The target is the Uxu operon transcriptional regulator from Pseudomonadota, possibly only one domain of it, and the binder is a 91-residue minibinder.

Target sequence: MAARLRDLISSGSLPPGSRLPAERELAEQLNVHRRTIRKALSALAHEGAVTRHVGRGTFVGSTSVGPEIGVLPNSIAPMELMDARLGIEPVIAAEAALRAKQPDLRRMRLCLRHSDEARTYERFEEWDAALHRSIAEATQNVVFVMIMDMFGKVRASEEWDRLKRRSLTPERRALYRRQHLMAVDAIEARDAKQASVAMREHLKSVRDVMIDAAAV

Starting binder sequence: GAAERLEPMEARILGMMLMLFLRSQRAGRPALAKRFARLFQSFADGDYDRAARILADIKRRAAASDHEFERELLPRLDDLQEAMEEFRRAQ

Computed backbone of the complex, before any changes:
């Protein structure tokens, strides 16, 4: 939920970096005690949907950039996406291991938890995409985040959805969970080499399944 | 115990409702934002039956809307409903 809200914020009515109303103002608008607003904001901050700066206020999202890179081609084949992901995301994971901050690590763990708890394909796919995006955010490099936003748009295609939905068995989901854990554990341990290897192995598993699903 | 499980769940639900309120307000949908404000207040006051009825009304209106923003909220509203149901079961 929190990671998807950040993605929707990037593409919607709450631009990243925009300032939220003060706690007192929100309490007045919602007709509740300020402590209730503080509780809600703390949960959002813990999940990475907002960032709190003492003395400056609360801001939408993290270091993410705007949603538009330009006009995307009318179609991008899932295998073209997988080739790009294999070339880029292992590097992103290694960089995340070197640069992740505590809020970034918490966001990754949150995405993992929600993807594990997801009861529909749609919710699993949302949190899976959000996990990979959160790793790019942890690099502190806005260009990597922009690249992952583009990958996210391609992953929203019907062709991607058809192939992944057909192939995502409980066994595959369990495998991806273990591989995601290996990557995030390596990032938290600051092991750039292992983070890269774990991400590459995960993406090879995804690619192989997509190839098999496409052959039907 | 139960308090340790319920407080994080409550805080997360309130966070989800606050975000939906803010999004609706910034999208220029004041009637929808007002419904989310009432939803937030009802849940914060512990009137969970009323909160559930308000959410059901919001979902019905979003499903019937020809406004893209409102229809795009439906998956988020489903997530919110699931979270509220889980919270009620843990009561």
């Amino acid at each position: 939920m929190a990671a998807r809200l950040r993605d929707l914020i990037s593409s919607g009515s709450l631009p990243p970096g925009s300032r939220l109303p003060a706690e007192r103002e929100l309490a007045e608008q919602l007709n509740v005690h300020r402590r209730t607003i503080r509780k809600a904001l703390s949960a959002l901050a813990h999940e990475g949907a907002v960032t709190r700066h003492v003395g400056r206020g609360t801001f939408v999202g993290s270091t993410s950039v705007g949603p538009e890179i330009g006009v995307l081609p009318n179609s991008i084949a899932p295998m073209e996406l997988m080739d790009a992901r294999l070339g880029i995301e292992p590097v992103i994971a290694a960089e995340a291991a070197l640069r992740a901050k505590q809020p970034d690590l918490r966001r990754m763990r949150l995405c993992l938890r929600h993807s594990d708890e997801a009861r529909t394909y749609e919710r699993f796919e949302e949190w899976d995409a959000a996990l990979h995006r959160s790793i790019a955010e942890a690099t502190q490099n806005v260009v990597f985040v922009m690249i992952m936003d583009m990958f996210g748009k391609v992953r929203a295609s019907e062709e991607w959805d058809r192939l992944k939905r057909r192939s995502l068995t409980p066994e595959r989901r369990a495998l991806y969970r273990r591989q995601h854990l290996m990557a995030v554990d390596a990032i938290e341990a600051r092991d750039a080499k292992q983070a890269s290897v774990a991400m590459r192995e995960h993406l090879k598993s995804v690619r192989d399944v997509m190839i098999d699903a496409a052959a039907v | 115990g139960a308090a340790e499980r319920l407080e994080p769940m409550e805080a997360r639900i309130l966070g989800m409702m606050l975000m939906l309120f803010l999004r609706s307000q910034r999208a220029g949908r004041p009637a929808l934002a007002k419904r989310f404000a009432r939803l937030f207040q009802s849940f914060a006051d512990g009137d969970y039956d009323r909160a559930a009825r308000i959410l059901a009304d919001i979902k019905r209106r979003a499903a019937a809307s020809d406004h893209e923003f409102e229809r795009e909220l439906l998956p988020r509203l489903d997530d919110l409903q699931e979270a509220m149901e889980e919270f009620r079961r843990a009561q």

Every structure and every effect described here was computed, the effects from interface scores, and nothing was tested by experiment.

**Trial 1: R76P and E82R**

R76P together with E82R likely favors complex formation compared with the starting design, so both swaps carry forward into the running best. Binder Arg76, on helix 4, lies against target Leu8 but also sits near target Arg4, and two positive charges repel. Pro76 keeps the Leu8 contact without the charge. Position 82, further along the same helix, has no lasting contact with the target before or after. Relief of the repulsion at 76 is a plausible reason for the gain, though the two swaps are not tested apart.

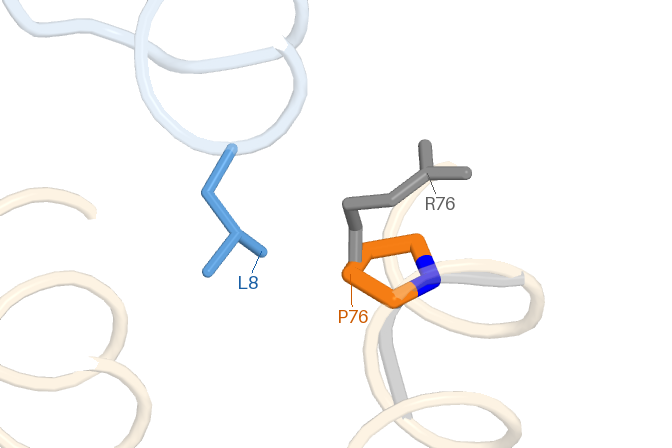
R76P in close-up beside target Leu8, with the old side chain in gray, the new one in orange and the target residue in blue. Only one of the repeated predictions is pictured each time, with dashes for its possible hydrogen bonds; a bond that most other predictions lack is treated as absent in the text.

**Trial 2: F21M and L22I**

With F21M and L22I, the binder is predicted to hold the target much less firmly than the running best, and neither swap is kept. Both positions are on helix 1. Phe21 lies over target Gln29 and Leu30, while Met21 reaches only Leu30. Leu22 nestles among target Leu14, Leu20 and Pro21, and Ile22 loses Pro21. The likely reason is poorer nonpolar contact, with an aromatic ring gone from position 21, but the pair can't be split from this trial.

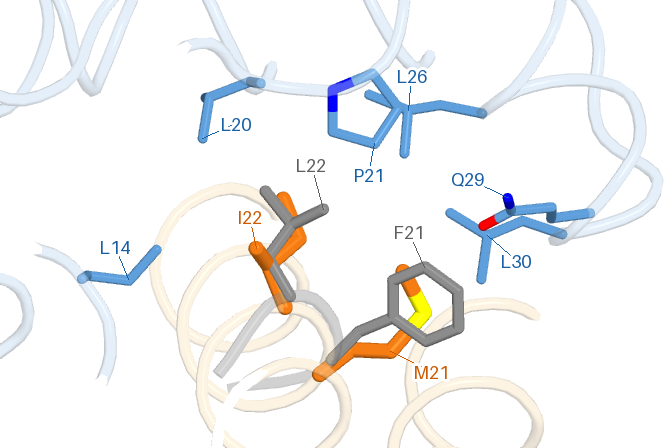
F21M and L22I in close-up, with target Leu14, Leu20, Pro21, Leu26, Gln29 and Leu30.

**Trial 3: L22M and R26A**

Predicted affinity class for L22M plus R26A: compromised relative to the running best, which stays as it is. Met22 keeps target Leu20 and picks up Leu26, but gives up Leu14 and Pro21. Arg26, near the end of helix 1, touches target Ser13 and Leu14 and forms a salt bridge with target Glu126. Ala26 is left with Leu14 alone. Losing that charge pairing may well account for part of the drop, since alanine is too small and too nonpolar to replace it.

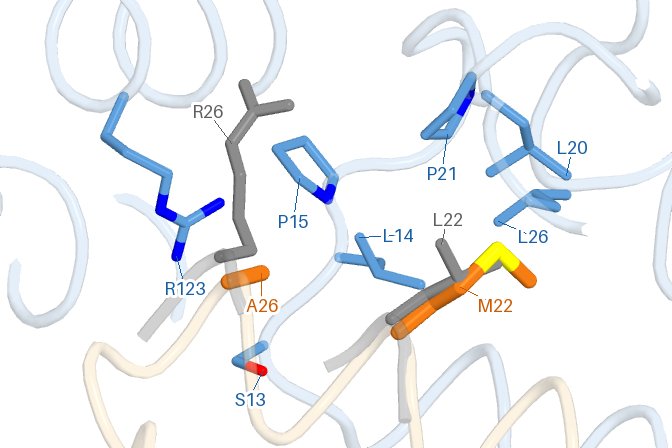
L22M and R26A in close-up, with target Ser13, Leu14, Pro15, Leu20, Pro21, Leu26 and Arg123.

**Trial 4: Q25Y and E72K**

Q25Y combined with E72K likely disfavors complex formation, and by a large margin, so the running best is unchanged. Gln25 on helix 1 hydrogen-bonds to target Gln29, and Tyr25 makes only a glancing contact there. On helix 4, Glu72 brushes target Ser11 and Arg113, while Lys72 settles against nothing. The lost hydrogen bond at 25 is the clearest change and may explain much of the fall, although E72K could contribute.

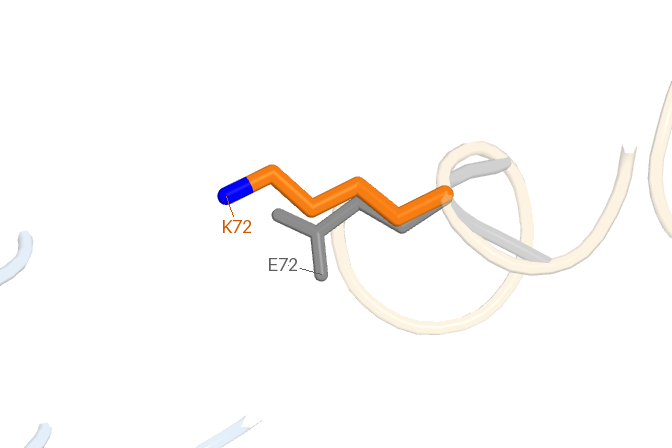
E72K in close-up, with no target residue close enough to be drawn.

**Trial 5: L20F and R23M**

With L20F and R23M, the binder is predicted to hold the target more firmly than the running best, and both swaps carry forward. Leu20, on helix 1, only grazes target Leu8, whereas Phe20 rests against target Leu5. Arg23 hydrogen-bonds to Ser11 and to the backbone of Leu8, and also touches Gly12 and Leu14. Met23 drops those hydrogen bonds and lies against Leu8, Ile9, Ser13 and Leu14 instead. This part of the target is rich in nonpolar side chains, so larger or less polar partners probably suit it. Which swap matters more isn't known.

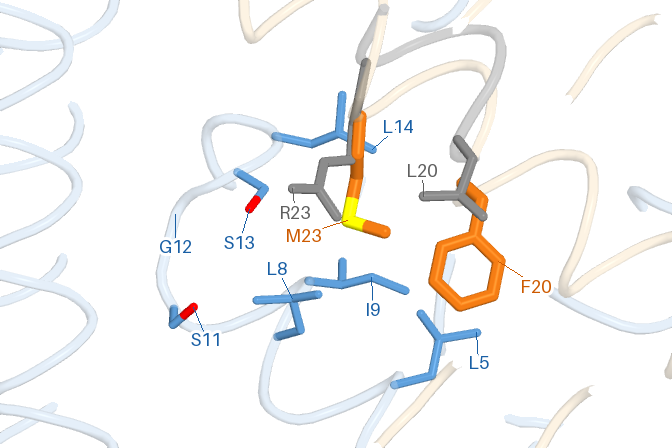
L20F and R23M in close-up, with target Leu5, Leu8, Ile9, Ser11, Gly12, Ser13 and Leu14.

**Trial 6: R26F and D79I**

Predicted affinity class for R26F with D79I: compromised, and the running best stands. Arg26 pairs with target Glu126, despite having target Arg123 nearby, and touches Leu14 and Pro15. Phe26 keeps only the last two. On helix 4, Asp79 forms a salt bridge with target Arg4 and touches Ala2; Ile79 still leans on Arg4 but cannot pair with its charge. Two salt bridges disappear at once, which is a reasonable explanation for the loss.

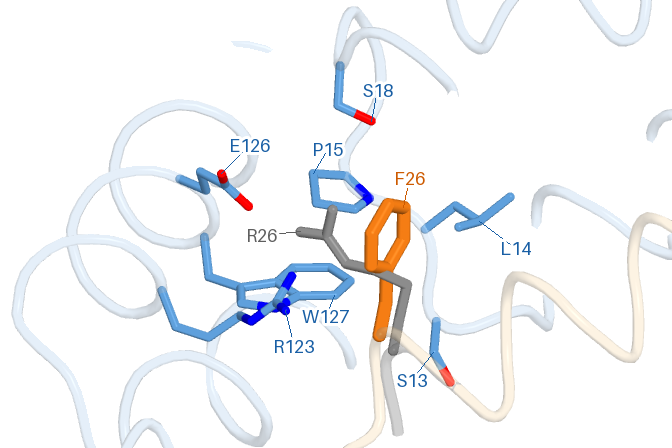
R26F in close-up, with target Ser13, Leu14, Pro15, Ser18, Arg123, Glu126 and Trp127.

**Trial 7: A37Q and A56E**

A37Q plus A56E likely leaves complex formation unaffected, and the running best is kept without them. Ala37 on helix 2 has only a loose contact with target Leu30. Gln37 lies against that residue and its side chain hydrogen-bonds to the Leu30 backbone. Position 56, on helix 3, stays clear of the target with either residue. The contacts don't explain why the added hydrogen bond brings no predicted gain.

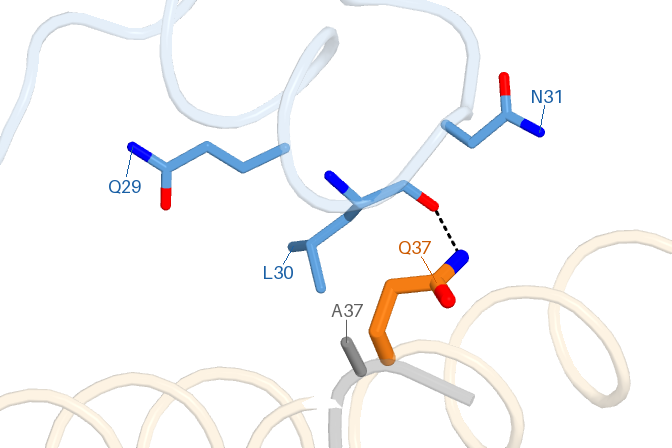
A37Q in close-up, with target Gln29, Leu30 and Asn31.

**Trial 8: R26E, Q41E and R82E**

With R26E, Q41E and R82E, the binder is predicted to hold the target about as firmly as the running best does, so none of the three is carried forward. Glu26 reverses the charge and the partner: the salt bridge to target Glu126 gives way to one with target Arg123, plus a hydrogen bond to Trp127. On helix 2, Gln41 hydrogen-bonds to the backbone of target Asn31, while Glu41 bonds to that residue's side chain. R82E removes a positive charge from near target Arg4. Exchanging one set of polar contacts for another probably explains the even result.

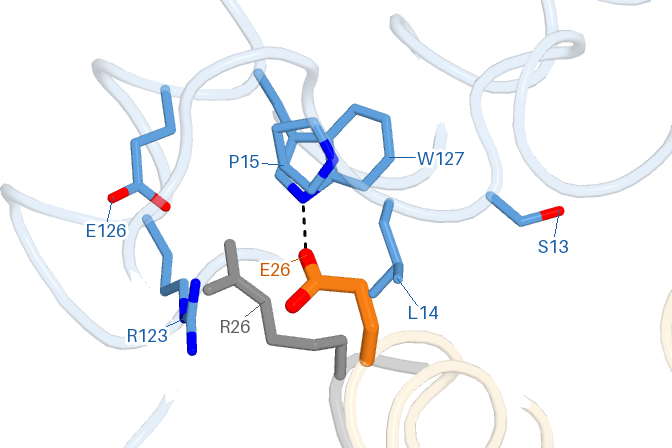
R26E in close-up, with target Ser13, Leu14, Pro15, Arg123, Glu126 and Trp127.

**Trial 9: L14I, M16D and F40I**

Predicted affinity class for L14I, M16D and F40I together: essentially unaltered, and the running best remains in place. On helix 1, Ile14 keeps target Ala40 and adds Thr36. Asp16 keeps Leu5 and gains Met1, but puts a negative charge near target Glu47. On helix 2, Phe40 covers target Leu30, Val32, Thr36, Ile37 and Ala40, and Ile40 retains only Leu30. Binder Glu10 also loses its salt bridge with target Lys39. So much lost contact would suggest a decline, and the contacts don't explain why none is predicted.

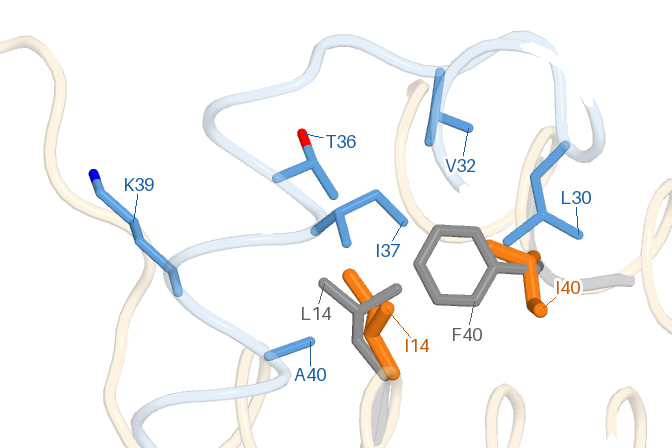
L14I and F40I in close-up, with target Leu30, Val32, Thr36, Ile37, Lys39 and Ala40.

**Trial 10: F20V and F21L**

F20V with F21L likely disfavors complex formation, again by a large margin, and the running best is untouched. Phe20 rests on target Leu5, and the smaller Val20 just reaches it. Phe21 covers target Gln29 and Leu30, and Leu21 only skims both. The neighboring hydrogen bond from binder Gln25 to target Gln29 goes too. Losing two aromatic side chains in a row is the probable cause, with no way to divide the blame here.

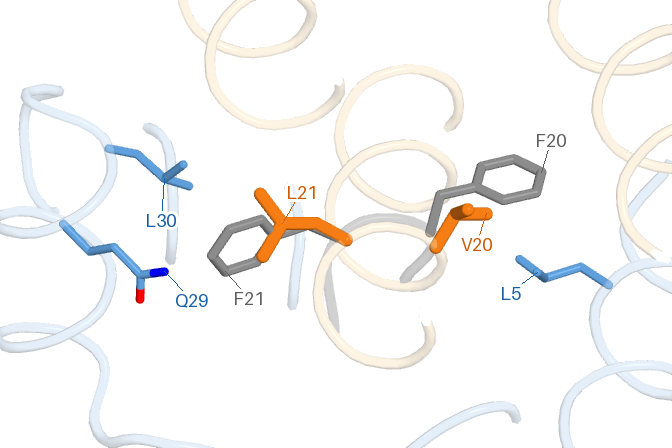
F20V and F21L in close-up, with target Leu5, Gln29 and Leu30.

**Trial 11: F69M and E72R**

With F69M and E72R, the binder is predicted to hold the target just about as firmly as the running best, which is retained. Both positions are on helix 4. Phe69 has a faint contact with target Ser13, and Met69 has none that lasts. Glu72 skims target Leu8, while Arg72 lies against it and hydrogen-bonds to Ser11. The small loss and the small gain may simply offset each other.

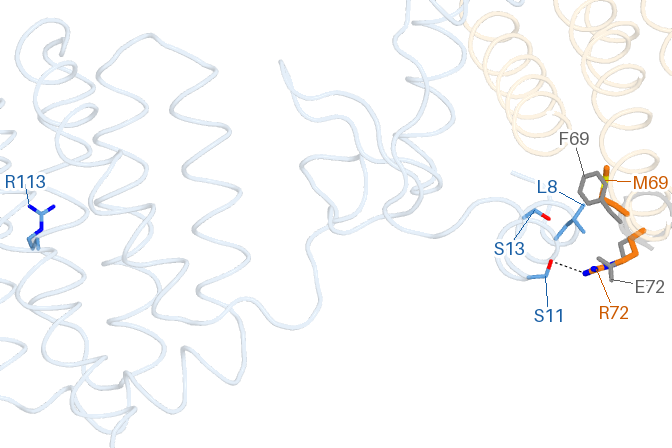
F69M and E72R in close-up, with target Leu8, Ser11, Ser13 and Arg113.

**Trial 12: F69T and D79Y**

Predicted affinity class for F69T and D79Y: compromised, so the running best stays. Thr69 gives up the faint contact with target Ser13. Asp79 has its salt bridge with target Arg4, and Tyr79 replaces it with uncharged contact against Arg4 and Met1. The lost charge pairing is the likelier culprit, and it fits the drop seen with D79I, but each time another swap comes along.

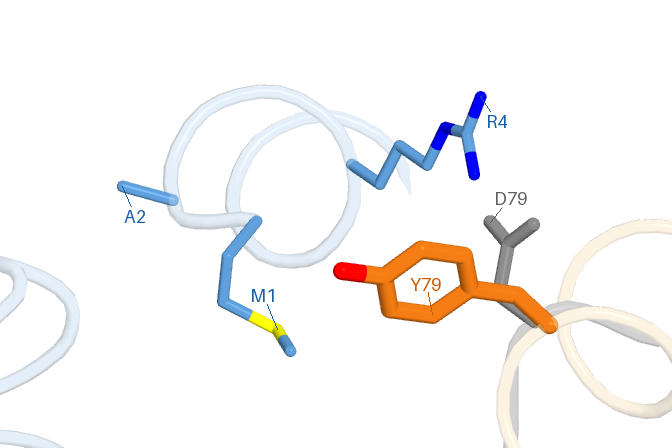
D79Y in close-up, with target Met1, Ala2 and Arg4.

**Trial 13: F21L, F69Y and R82E**

F21L, F69Y and R82E together likely disfavor complex formation strongly, and the running best is unchanged. Leu21 holds on to target Leu30 but loses Gln29, and the hydrogen bond from binder Gln25 to Gln29 vanishes as well. Tyr69 touches Ser13 as lightly as Phe69 does. Glu82 has no lasting contact, and R82E also appears in a trial with no predicted loss. That points toward the missing ring at 21, without proving it.

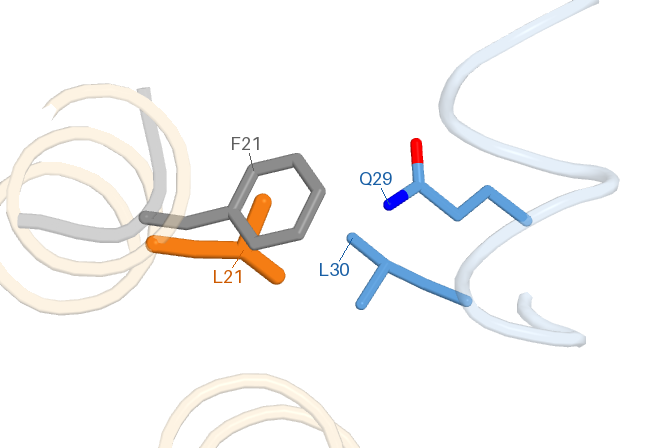
F21L in close-up, with target Gln29 and Leu30.

**Trial 14: P8E, A37Q and L73W**

With P8E, A37Q and L73W, the binder is predicted to hold the target more firmly than the running best, and all three swaps carry forward. Glu8, on helix 1, is away from the target, as Pro8 is. Gln37 again hydrogen-bonds to the backbone of target Leu30. On helix 4, Leu73 just grazes target Leu8, while the larger, aromatic Trp73 lies firmly against it. Since A37Q brings no gain alongside A56E, the added nonpolar contact from Trp73 is a tempting explanation, but no trial isolates it.

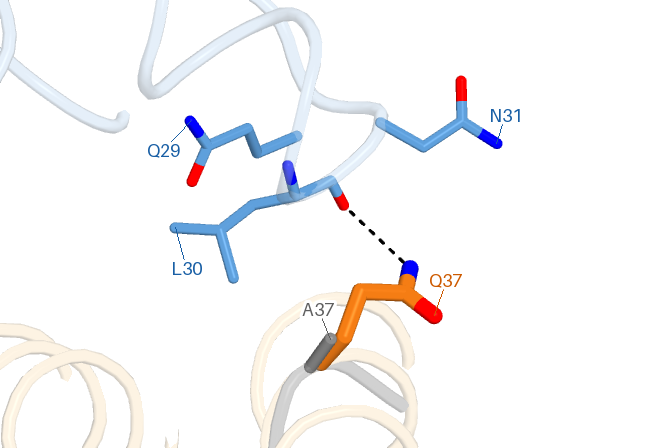
A37Q in close-up, with target Gln29, Leu30 and Asn31.

**Trial 15: R26Y, A44L and P76K**

Predicted affinity class for R26Y, A44L and P76K: badly compromised, and the running best holds. Tyr26 gains contacts with target Ser13, Arg123 and Trp127 and hydrogen bonds to Glu126 and Trp127, but loses Arg26's hydrogen bond to the Ser13 backbone. On helix 2, Leu44 sits more fully against target Val32 and Thr36 than Ala44 does. Lys76 leaves Arg4 and Leu5 for Asp7, Leu8 and a hydrogen bond to Ser11. By contacts alone this looks richer, so they don't explain the large drop.

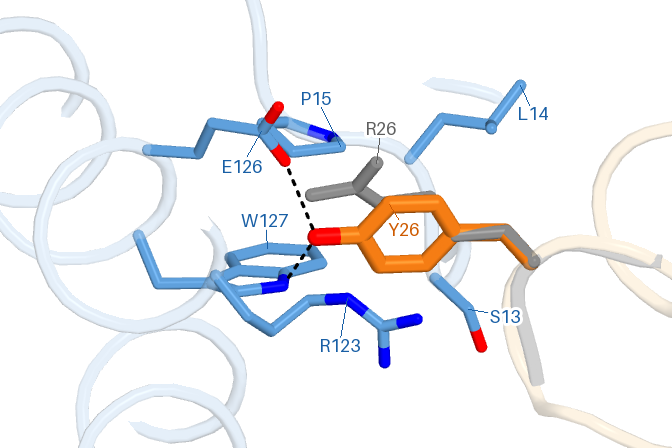
R26Y in close-up, with target Ser13, Leu14, Pro15, Arg123, Glu126 and Trp127.

**Trial 16: A11R, F21L and A44P**

A11R, F21L and A44P as a set likely disfavor complex formation by a wide margin, and the running best is kept. Arg11, on helix 1, lies against target Lys39 as Ala11 does, but now sets positive against positive. Leu21 loses target Gln29 once more. Pro44 keeps a slight contact with Thr36 and loses the one with Val32. The loss of Phe21 is a likely contributor, as every trial without it falls far, though the other two swaps may add to the damage.

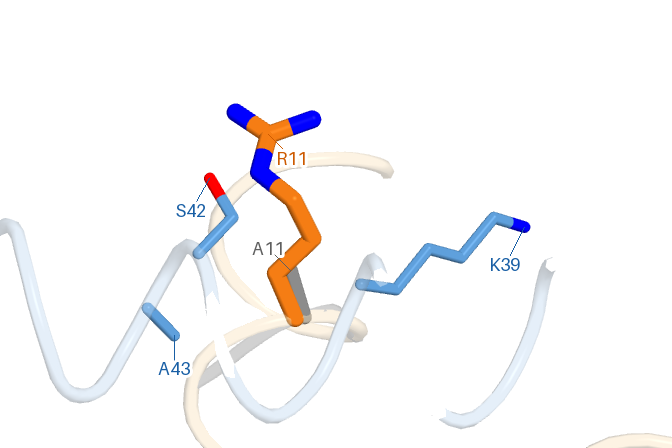
A11R in close-up, with target Lys39, Ser42 and Ala43.

**The overall best**

The best design is the one from trial 14. It differs from the start by P8E, L20F, R23M, A37Q, L73W, R76P and E82R, and is predicted to bind far better than the start.

Final binder sequence: GAAERLEEMEARILGMMLMFFLMSQRAGRPALAKRFQRLFQSFADGDYDRAARILADIKRRAAASDHEFEREWLPPLDDLQRAMEEFRRAQ

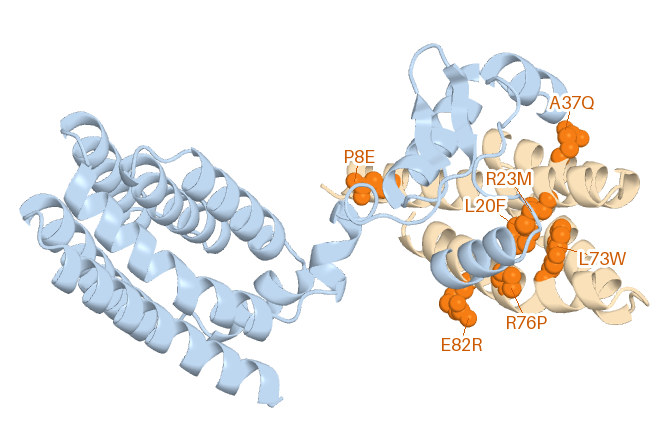
The whole final complex, with the target in pale blue, the binder in pale orange and the side chains that differ from the start as orange spheres.

**What this target wants from a binder**

The predictions favor a mostly nonpolar helix 1 with a few well-placed polar groups. Position 21 has the most consistent record: Phe is favored against target Gln29 and Leu30, and both Met and Leu there come with large predicted losses, always in company with other swaps. Leu at 22 is the safer choice among target Leu14, Leu20 and Pro21. Phe20 and Met23 arrive together in a gain, which suggests that nonpolar side chains suit the surface around target Leu5 and Leu8. Gln25 is worth keeping for its hydrogen bond to target Gln29.

Charge matters at the edges. Position 26 seems to want a charged side chain, since Arg and Glu can each find an opposite partner, while Ala, Phe and Tyr all appear in losing sets. Asp79 is favored opposite target Arg4, and a positive charge at 76 looks best avoided. Trp73 and Gln37 belong to a winning set, but their separate shares are unknown.

Some positions look forgiving. Ile at 14 and 40, Asp at 16 and Glu at 41 all appear in sets with no predicted loss, even where contacts shrink. A longer contact list is therefore a poor guide on its own, as trial 15 also shows.